# A nanobody against a barstar domain protein from Candidatus Arthromitus

The starting design is a 124-residue nanobody that sets all three CDR loops against a barstar (barnase inhibitor) domain-containing protein from unclassified Candidatus Arthromitus.

Target: MEFESIVLIHRKEGRFLEEGYRIKVETCFENIKSFYEENGLVFLVLNLEEEFTDEKFDEIFEKFCYDDFDKLDVKIYPKDNEYYPTFIVEMKNNCKDVLQEKINNILELFMEKVVKIYCNDI

Starting design: QVQLVESGGGLVQAGDSLTLSCAASGRTSGLTNMGWFRQHPGKEREFVASIYTVGGYTYYADSVKGRFTISRDDVKNMVYLQMNSLKPEDTAVYYCAAVSRLILQFSSERYKYWGQGTQVTVSS

Modelled complex:
């Protein structure tokens, strides 16, 4: 089974330093805008690359359930001043296998939370 | 790379039912949403229904809500459109579509992969 992959970019003072782990991505590959490590923290930046009215744009952030990400030991929060709705997921660095499992759990949870905002939820 | 092949179209009478099938092959594991669109003669494609690959959440155009049902078989990589109480206004070429990006709005430009279409004709 073929998967898309992303590379963890090590950064220092906001600048590219080197490439690190290659992580297989099982879902939402196209929603990942960046994936980097800086000062021992790993960041996954996700967006919804769609045009929304201002009302719907705000509604996405208001209705998104941030607290469920605590179960994954990660923090998720909006990134302000973006054209598309954008979220930052922040976590501690770890070995490749732990990060790969965590990233895919984050993406699956992210998809569930986004879909529930606008779909007929049961 | 994903390929989609529709089947099940045909000629039916008003009030009849018909099931369309869409077989997906290739890199299907990354798909987030699959859907059906239709194109009436001389018009743009319009959204009919979609289903998310996670949770099985479904979405329908108002014109088909209550009459059409979208469903998915993960094991077979199949998506179905059950069309009940067909009307002459449902006459169109029906297209299967898919995307690997998470989307919230179901207009045709958001879907990357498309089938060739299957004709459905409903006579009065």
């Amino acid at each position: 089974m073929e998967f898309e992959s992303i590379v963890l970019i090590h950064r220092k003072e906001g600048r590219f330093l080197e490439e690190g782990y290659r992580i297989k991505v099982e879902t939402c590959f196209e929603n990942i805008k960046s994936f980097y490590e800086e000062n021992g923290l790993v960041f996954l930046v996700l967006n919804l690359e769609e045009e929304f009215t201002d009302e719907k744009f705000d509604e996405i952030f208001e209705k998104f359930c941030y607290d469920d990400f605590d179960k994954l030991d990660v923090k998720i929060y909006p990134k302000d001043n973006e054209y598309y709705p954008t979220f930052i997921v922040e976590m501690k660095n770890n070995c490749k296998d732990v990060l790969q499992e965590k990233i895919n759990n984050i993406l699956e949870l992210f998809m569930e939370k986004v879909v529930k905002i606008y779909c007929n939820d049961i | 790379q994903v390929q989609l092949v529709e089947s099940g179209g045909g000629l039916v009478q008003a009030g009849d039912s018909l099931t369309l099938s869409c077989a997906a092959s290739g890199r299907t594991s990354g798909l987030t949403n699959m859907g059906w669109f239709r194109q009436h003669p001389g018009k743009e494609r319009e959204f009919v229904a979609s289903i998310y690959t996670v949770g099985g959440y479904t979405y329908y155009a108002d014109s088909v809500k209550g009459r059409f049902t979208i469903s998915r078989d993960d094991v077979k990589n199949m998506v179905y459109l059950q069309m009940n109480s067909l009307k002459p206004e449902d006459t169109a070429v029906y297209y299967c579509a898919a995307v690997s990006r998470l989307i919230l709005q179901f207009s045709s430009e958001r879907y990357k992969y498309w089938g060739q279409g299957t004709q459905v004709t409903v006579s009065s």

Numbering runs sequentially along each chain, with no antibody scheme. In CDR3, Leu102 and Leu104 lie against the target's hydrophobic Phe52, Phe110, Met111, Val114 and Tyr118, while the loop hydrogen-bonds to the target's acidic Glu49 to Glu51 stretch. CDR2 covers the target helix around Val115, and CDR1 reaches the target's N-terminus. All structures and effects here are computed, coming from a model that predicts the complex and rates its interface, and none is measured. Each variant is compared with the parent, the best design up to that point.

## R101K/L102V/Q105G

In CDR3, Arg101 touches target Glu30 and Glu49, Leu102 rests on target Phe110, Met111 and Val114, and Gln105 hydrogen-bonds to target Glu50 and Glu51. Swapping all three gives a large predicted loss. Lys101 keeps the arginine's contacts, but Val102 no longer reaches Phe110 and Gly105 makes no lasting contact. The two shortened side chains are the likelier causes.

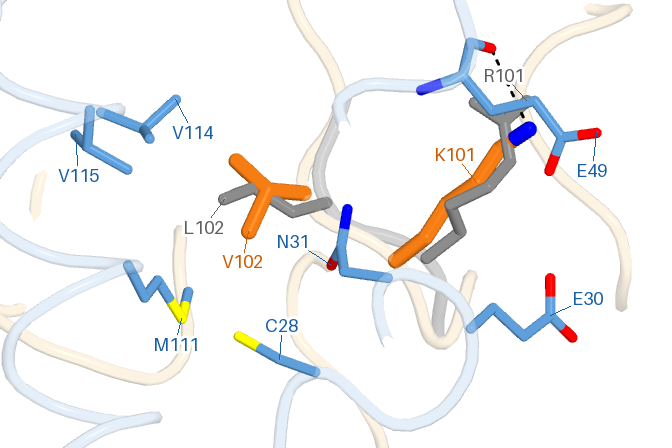
L102V and R101K near target Glu30, Asn31, Glu49 and Met111, with old side chains gray, new ones orange and target residues blue. In every panel, a dashed line is a polar contact in that particular model; only those that persist from model to model count as bonds in the text.

## G30T/L102F/I103V

Gly30 in CDR1 grazes target Glu26, Leu102 sits on the hydrophobic patch, and Ile103 leans on target Glu50. The variant is a far poorer predicted binder. It cannot be placed reliably on the target, so there are no contacts to read, though a ring may be too bulky at position 102.

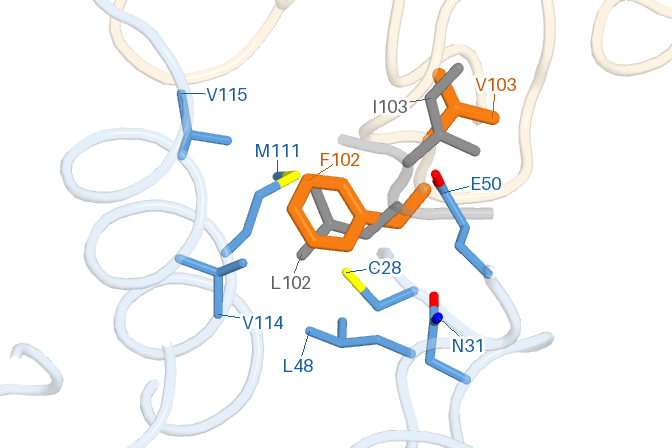
L102F and I103V beside target Asn31, Glu50, Met111 and Val114.

## Y52M/Y59G

Of these two CDR2 tyrosines, Tyr52 lies on target Val115 and Cys119, while Tyr59 has no consistent partner. Replacing them is predicted to be severely damaging. The binding mode becomes uncertain. Methionine may cover the helix less well than a flat ring, and glycine may loosen the binder's strand.

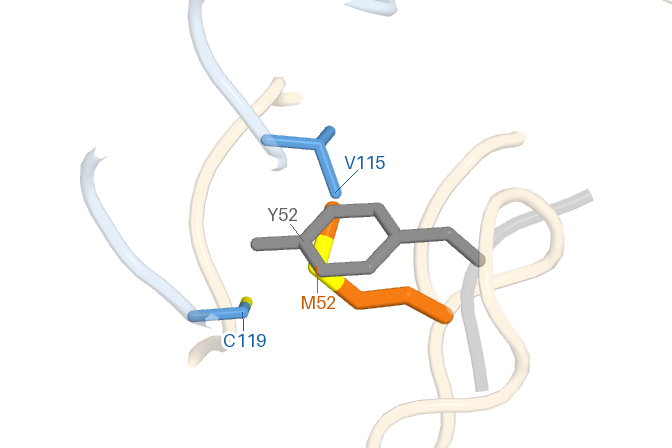
Y52M next to target Val115 and Cys119.

## R27K/V54K

Arg27 in CDR1 forms a salt bridge with target Glu4, and Val54 in CDR2 touches target Met111 and Glu112. Lysine at both positions is predicted to impair binding. Lys27 keeps the salt bridge, whereas Lys54 trades Glu112 for target Glu108, and Tyr52 slips off target Cys119. This points tentatively to a disturbed CDR2 fit.

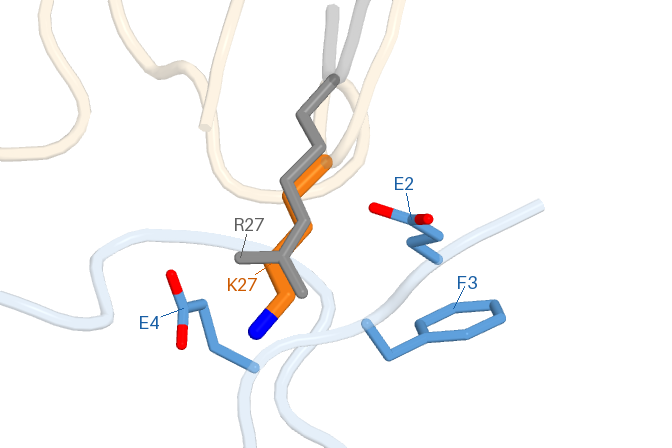
R27K beside target Glu2, Phe3 and Glu4.

## G30H/Y52L

These swaps replace Gly30, at the fringe near target Glu26, and Tyr52, over target Val115 and Cys119. A large predicted loss follows, and no dependable arrangement of the complex emerges. Losing the ring at position 52 is again a plausible cause, although CDR1 may also need its flexible glycine.

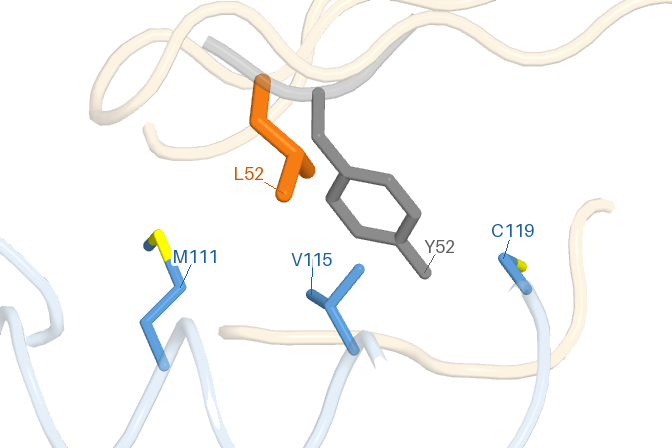
Y52L with target Met111, Val115 and Cys119.

## S29T/Y52F/S100N

Ser29 brushes the target's N-terminus, Tyr52 covers the helix, and Ser100 hydrogen-bonds to target Glu30. This combination is a poorer predicted binder. Phe52 keeps the ring's contacts, but Asn100 loses Glu30, and the binder's Gln105 and Arg110 give up a hydrogen bond and a salt bridge to target Glu50. A new salt bridge from Arg101 to target Glu30 apparently does not compensate.

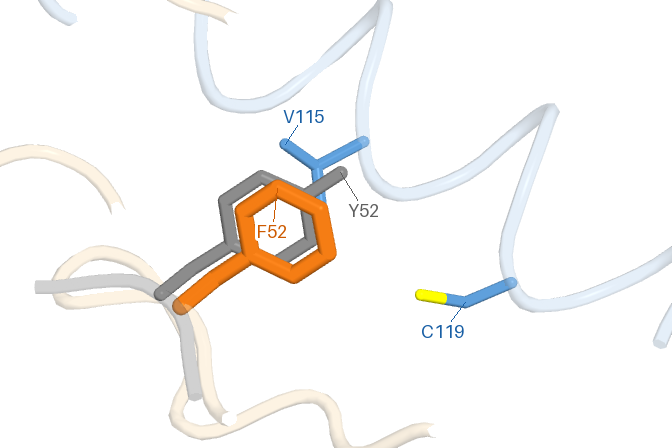
Y52F against target Val115 and Cys119.

## Y59F/S100A/I103L

In the parent, Tyr59 has no regular contact, Ser100 bonds to target Glu30, and Ile103 meets target Glu50. The swaps are predicted to be damaging. Phe59 reaches target Cys119 and Ala100 bonds to Glu30 backbone to backbone, but Leu103 drifts from Glu50, Tyr52 leaves Cys119, and Arg101 loses its bond to target Glu49. The new contacts seem to come at the expense of established ones.

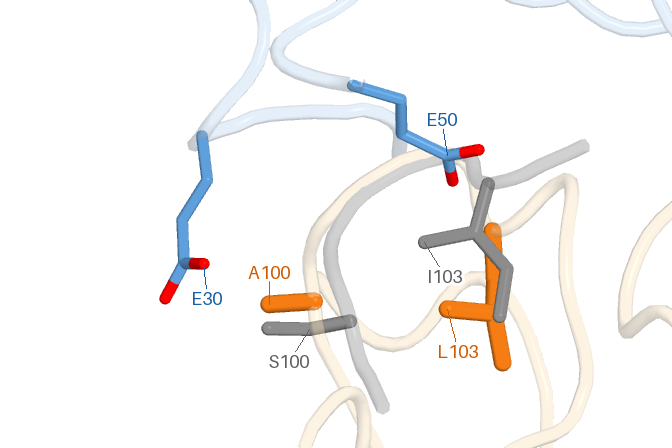
S100A and I103L near target Glu30 and Glu50.

## S29L/L102F/I103K

Ser29 lies loosely by the target's N-terminus, Leu102 contacts target Phe110, Met111 and Val114, and Ile103 adjoins target Glu50. Predicted binding is greatly impaired, and the nanobody has no well-defined position. Phenylalanine at 102 is shared with an earlier variant that behaves the same way, which strengthens the suspicion of crowding.

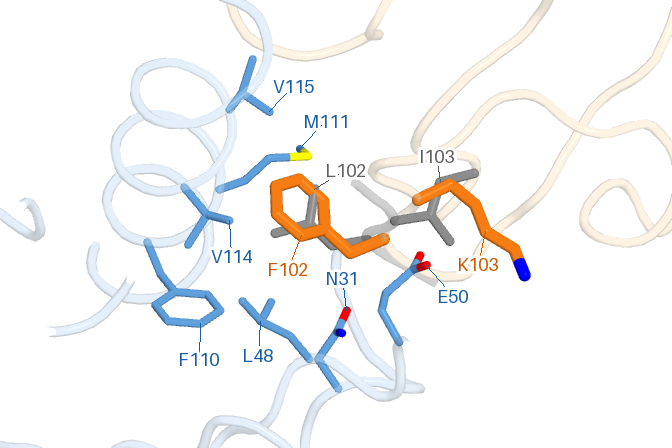
L102F and I103K among target Leu48, Glu50, Phe110 and Met111.

## V54H/Q105Y

Val54 rests on target Met111 and Glu112, and Gln105 bonds to target Glu50 and Glu51. Putting rings at both positions brings a predicted loss. His54 shifts toward target Glu108 and Tyr52 loses target Cys119, as happens with Lys54. Tyr105 touches only target Phe52, so the missing hydrogen bonds may add to the cost.

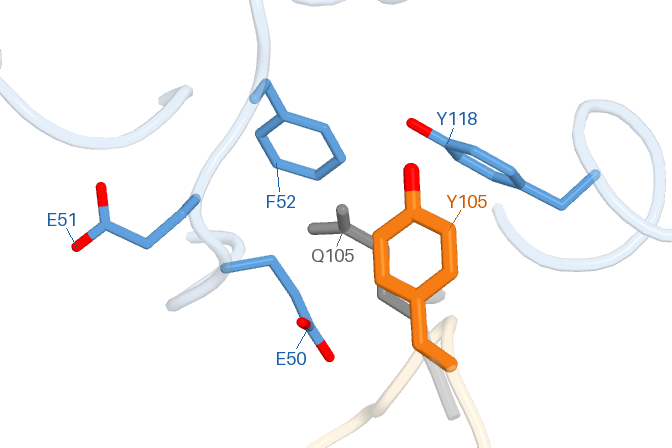
Q105Y beside target Glu50, Glu51, Phe52 and Tyr118.

## T32I/L104V

Thr32 in CDR1 touches target Met111, while Leu104 contacts target Phe52, Val114 and Tyr118. The pair is predicted to improve binding, and this variant becomes the parent. Ile32 now lies against target Cys28, and Ser29 gains a bond to the backbone of target Glu2. Val104 gives up Val114 but keeps both aromatic neighbors and its backbone bond to target Glu50. Isoleucine plausibly suits its nonpolar surroundings, though neither swap is tested alone.

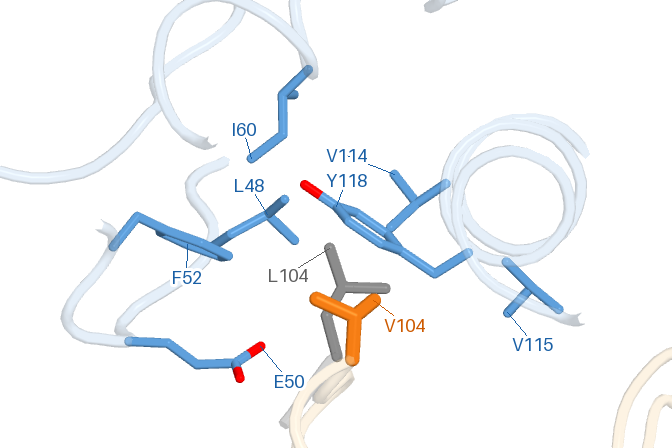
L104V with target Glu50, Phe52, Val114 and Tyr118.

## Y59R/S100N/V104Y

Tyr59 only skims target Tyr118, Ser100 bonds to target Glu30, and Val104 sits against target Phe52 and Tyr118. The result is a predicted gain, and all three swaps carry forward. Arg59 hydrogen-bonds to the Tyr118 backbone, Tyr104 extends to target Lys56, and Tyr57 picks up target Asp121. Asn100 has little contact with Glu30, so the longer reach at 59 and 104 is the more likely source of the gain.

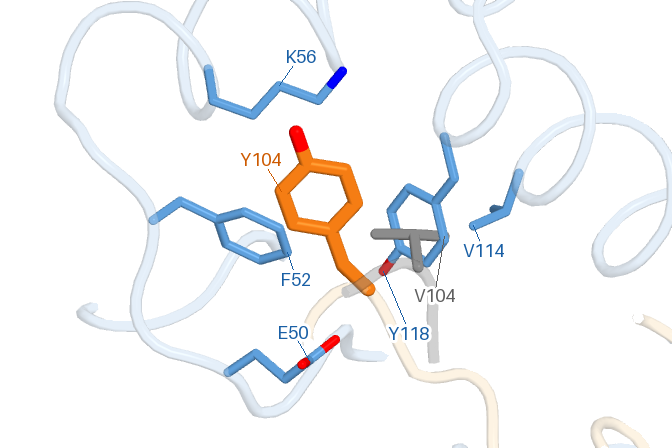
V104Y near target Phe52, Lys56 and Tyr118.

## S29V/Y52V/Y104M

Ser29 grazes target Phe3, Tyr52 covers target Val115 and Cys119, and Tyr104 spans target Phe52, Lys56 and Tyr118. This variant is a much poorer predicted binder. Val29 settles on Phe3 and Met104 reaches target Ile60, Val114 and Ile117, yet Met104 leaves Lys56 and Val52 leaves Cys119. Extra hydrophobic contacts appear to be no substitute for the two rings.

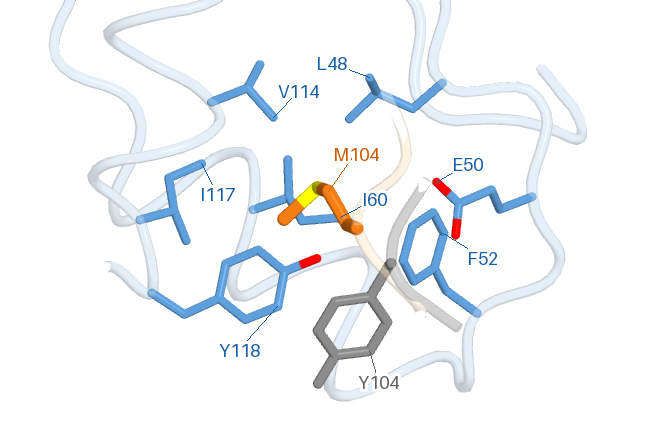
Y104M among target Phe52, Ile60, Val114, Ile117 and Tyr118.

## N100S/R110N

Asn100 is in faint contact with target Glu30, and Arg110 in CDR3 forms a salt bridge with target Glu50. Together the swaps are predicted to be advantageous, and both enter the parent. Asn110 holds Glu50 through a neutral hydrogen bond, while the restored Ser100 still only brushes Glu30. These contacts do not explain the gain, but they suggest the salt bridge is dispensable.

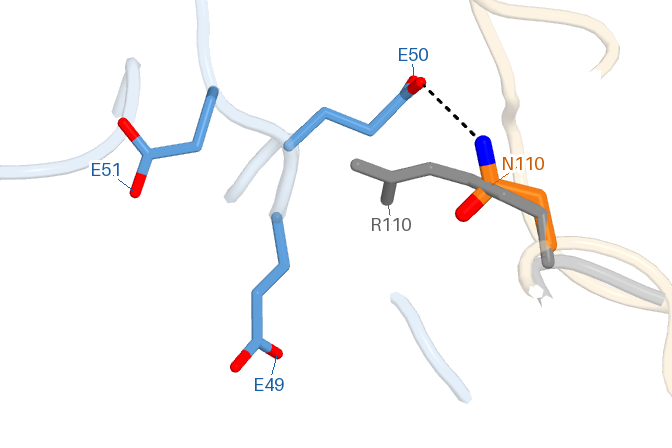
R110N beside target Glu49, Glu50 and Glu51.

## Y52W/R59I

Tyr52 lies on target Val115 and Cys119, and in this parent Arg59 bonds to the Cys119 backbone. Changing both is predicted to impair binding. Trp52 keeps the old contacts and adds target Tyr118, while Ile59 touches target Ile122. Isoleucine's side chain cannot donate a hydrogen bond, which may account for the loss, as may the larger ring.

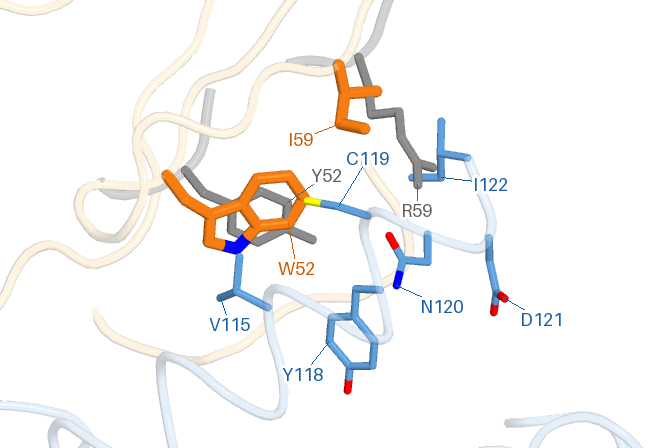
Y52W and R59I with target Val115, Tyr118, Cys119 and Ile122.

## Y104K/N110S

Tyr104 contacts target Phe52, Lys56 and Tyr118, and Asn110 bonds to target Glu50. Here the predicted loss is large. Lys104 stays by both aromatic residues and bonds to the Tyr118 backbone, but loses Lys56, whose like charge may repel it. Ser110 seems too short to keep the Glu50 hydrogen bond.

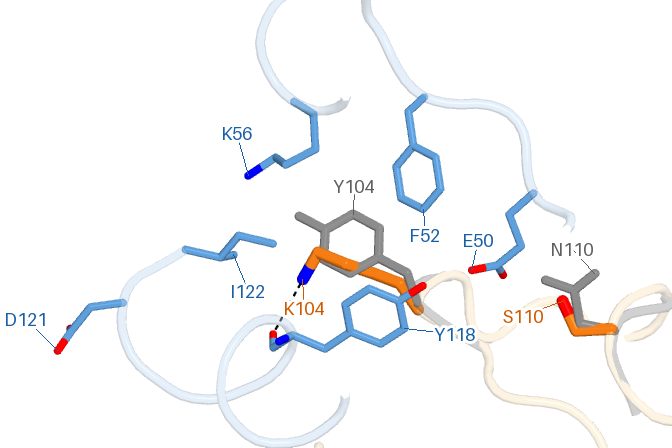
Y104K and N110S near target Glu50, Phe52, Lys56 and Tyr118.

## L102Y/I103Q

Leu102 is now enclosed by target Cys28, Asn31, Leu48, Phe110, Met111 and Val114, whereas Ile103 makes only glancing contact. The swaps are predicted to be highly damaging, leaving the placement of the binder unresolved. As with phenylalanine, a ring at 102 probably overfills the pocket, although position 103 changes in each of these variants too.

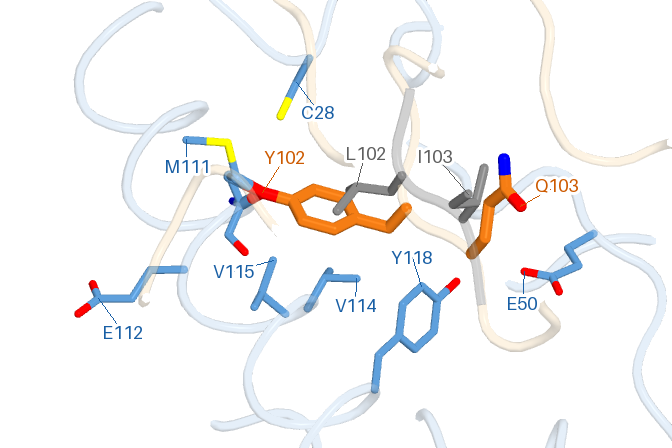
L102Y and I103Q among target Cys28, Glu50, Met111 and Val114.

## R27K/Q105M

Arg27 pairs with target Glu4, and Gln105 bonds through its backbone to target Glu50 and through its side chain to target Glu51. The swaps are predicted to be tolerated, with essentially no change, and the parent stays. Lys27 preserves the salt bridge. Met105 loses the Glu51 bond but lies along Glu50 and keeps the backbone bond, which may be the more important one.

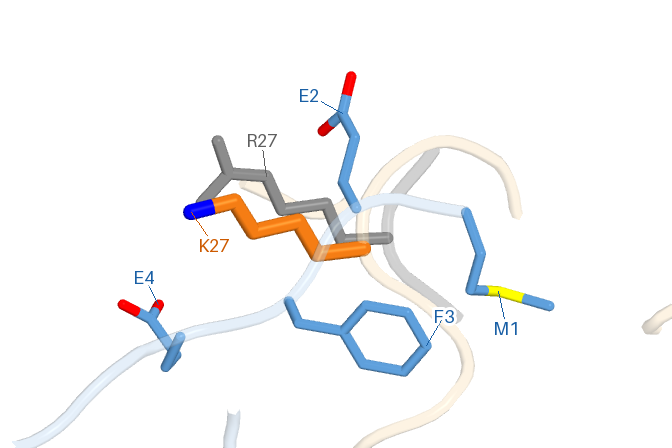
R27K with target Met1, Glu2, Phe3 and Glu4.

## I32T/R59Y

Both swaps restore starting residues, replacing Ile32, which touches target Cys28 and Met111, and Arg59, which bonds to target Cys119. The variant is a poorer predicted binder. Thr32 retains only Met111, while Tyr59 still touches Cys119 and bonds to the backbone of target Tyr118. That fits a contribution from isoleucine at 32 without separating it from that of arginine at 59.

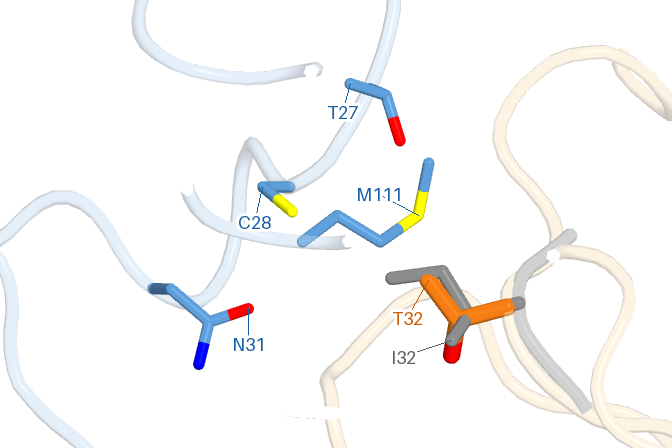
I32T beside target Thr27, Cys28, Asn31 and Met111.

## The final design and what the target favors

The best design overall is the N100S/R110N variant, which differs from the start by T32I/Y59R/L104Y/R110N. It is a far better predicted binder than the starting design, and its interface is modelled with confidence.

Final design: QVQLVESGGGLVQAGDSLTLSCAASGRTSGLINMGWFRQHPGKEREFVASIYTVGGYTRYADSVKGRFTISRDDVKNMVYLQMNSLKPEDTAVYYCAAVSRLIYQFSSENYKYWGQGTQVTVSS

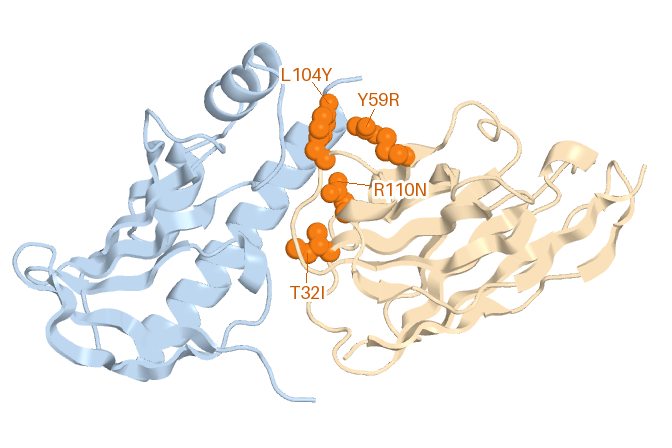
The final complex, with the target pale blue, the binder pale orange and the side chains that differ from the start as orange spheres.

Because the swaps come in groups, preferences at single positions are inferences. The predictions favor a hydrophobic center built on the binder's Leu102 in the pocket by target Phe110 and Met111, Tyr52 over target Val115 and Cys119, and Tyr104 across target Phe52, Lys56 and Tyr118. Branched nonpolar side chains, Ile32 and Val54, complete it around target Met111.

At the rim, they favor hydrogen-bond donors: Arg59 toward the backbone at the end of the target helix, and Asn110 toward target Glu50, which the CDR3 backbone also holds. Arginine or lysine appears to serve at binder position 27, and glutamine or methionine at 105.

The predictions argue against a ring or a shorter side chain at 102, any tested replacement of Tyr52 (especially a nonaromatic one), lysine or methionine at 104, larger polar residues at 54, and glycine or tyrosine at 105.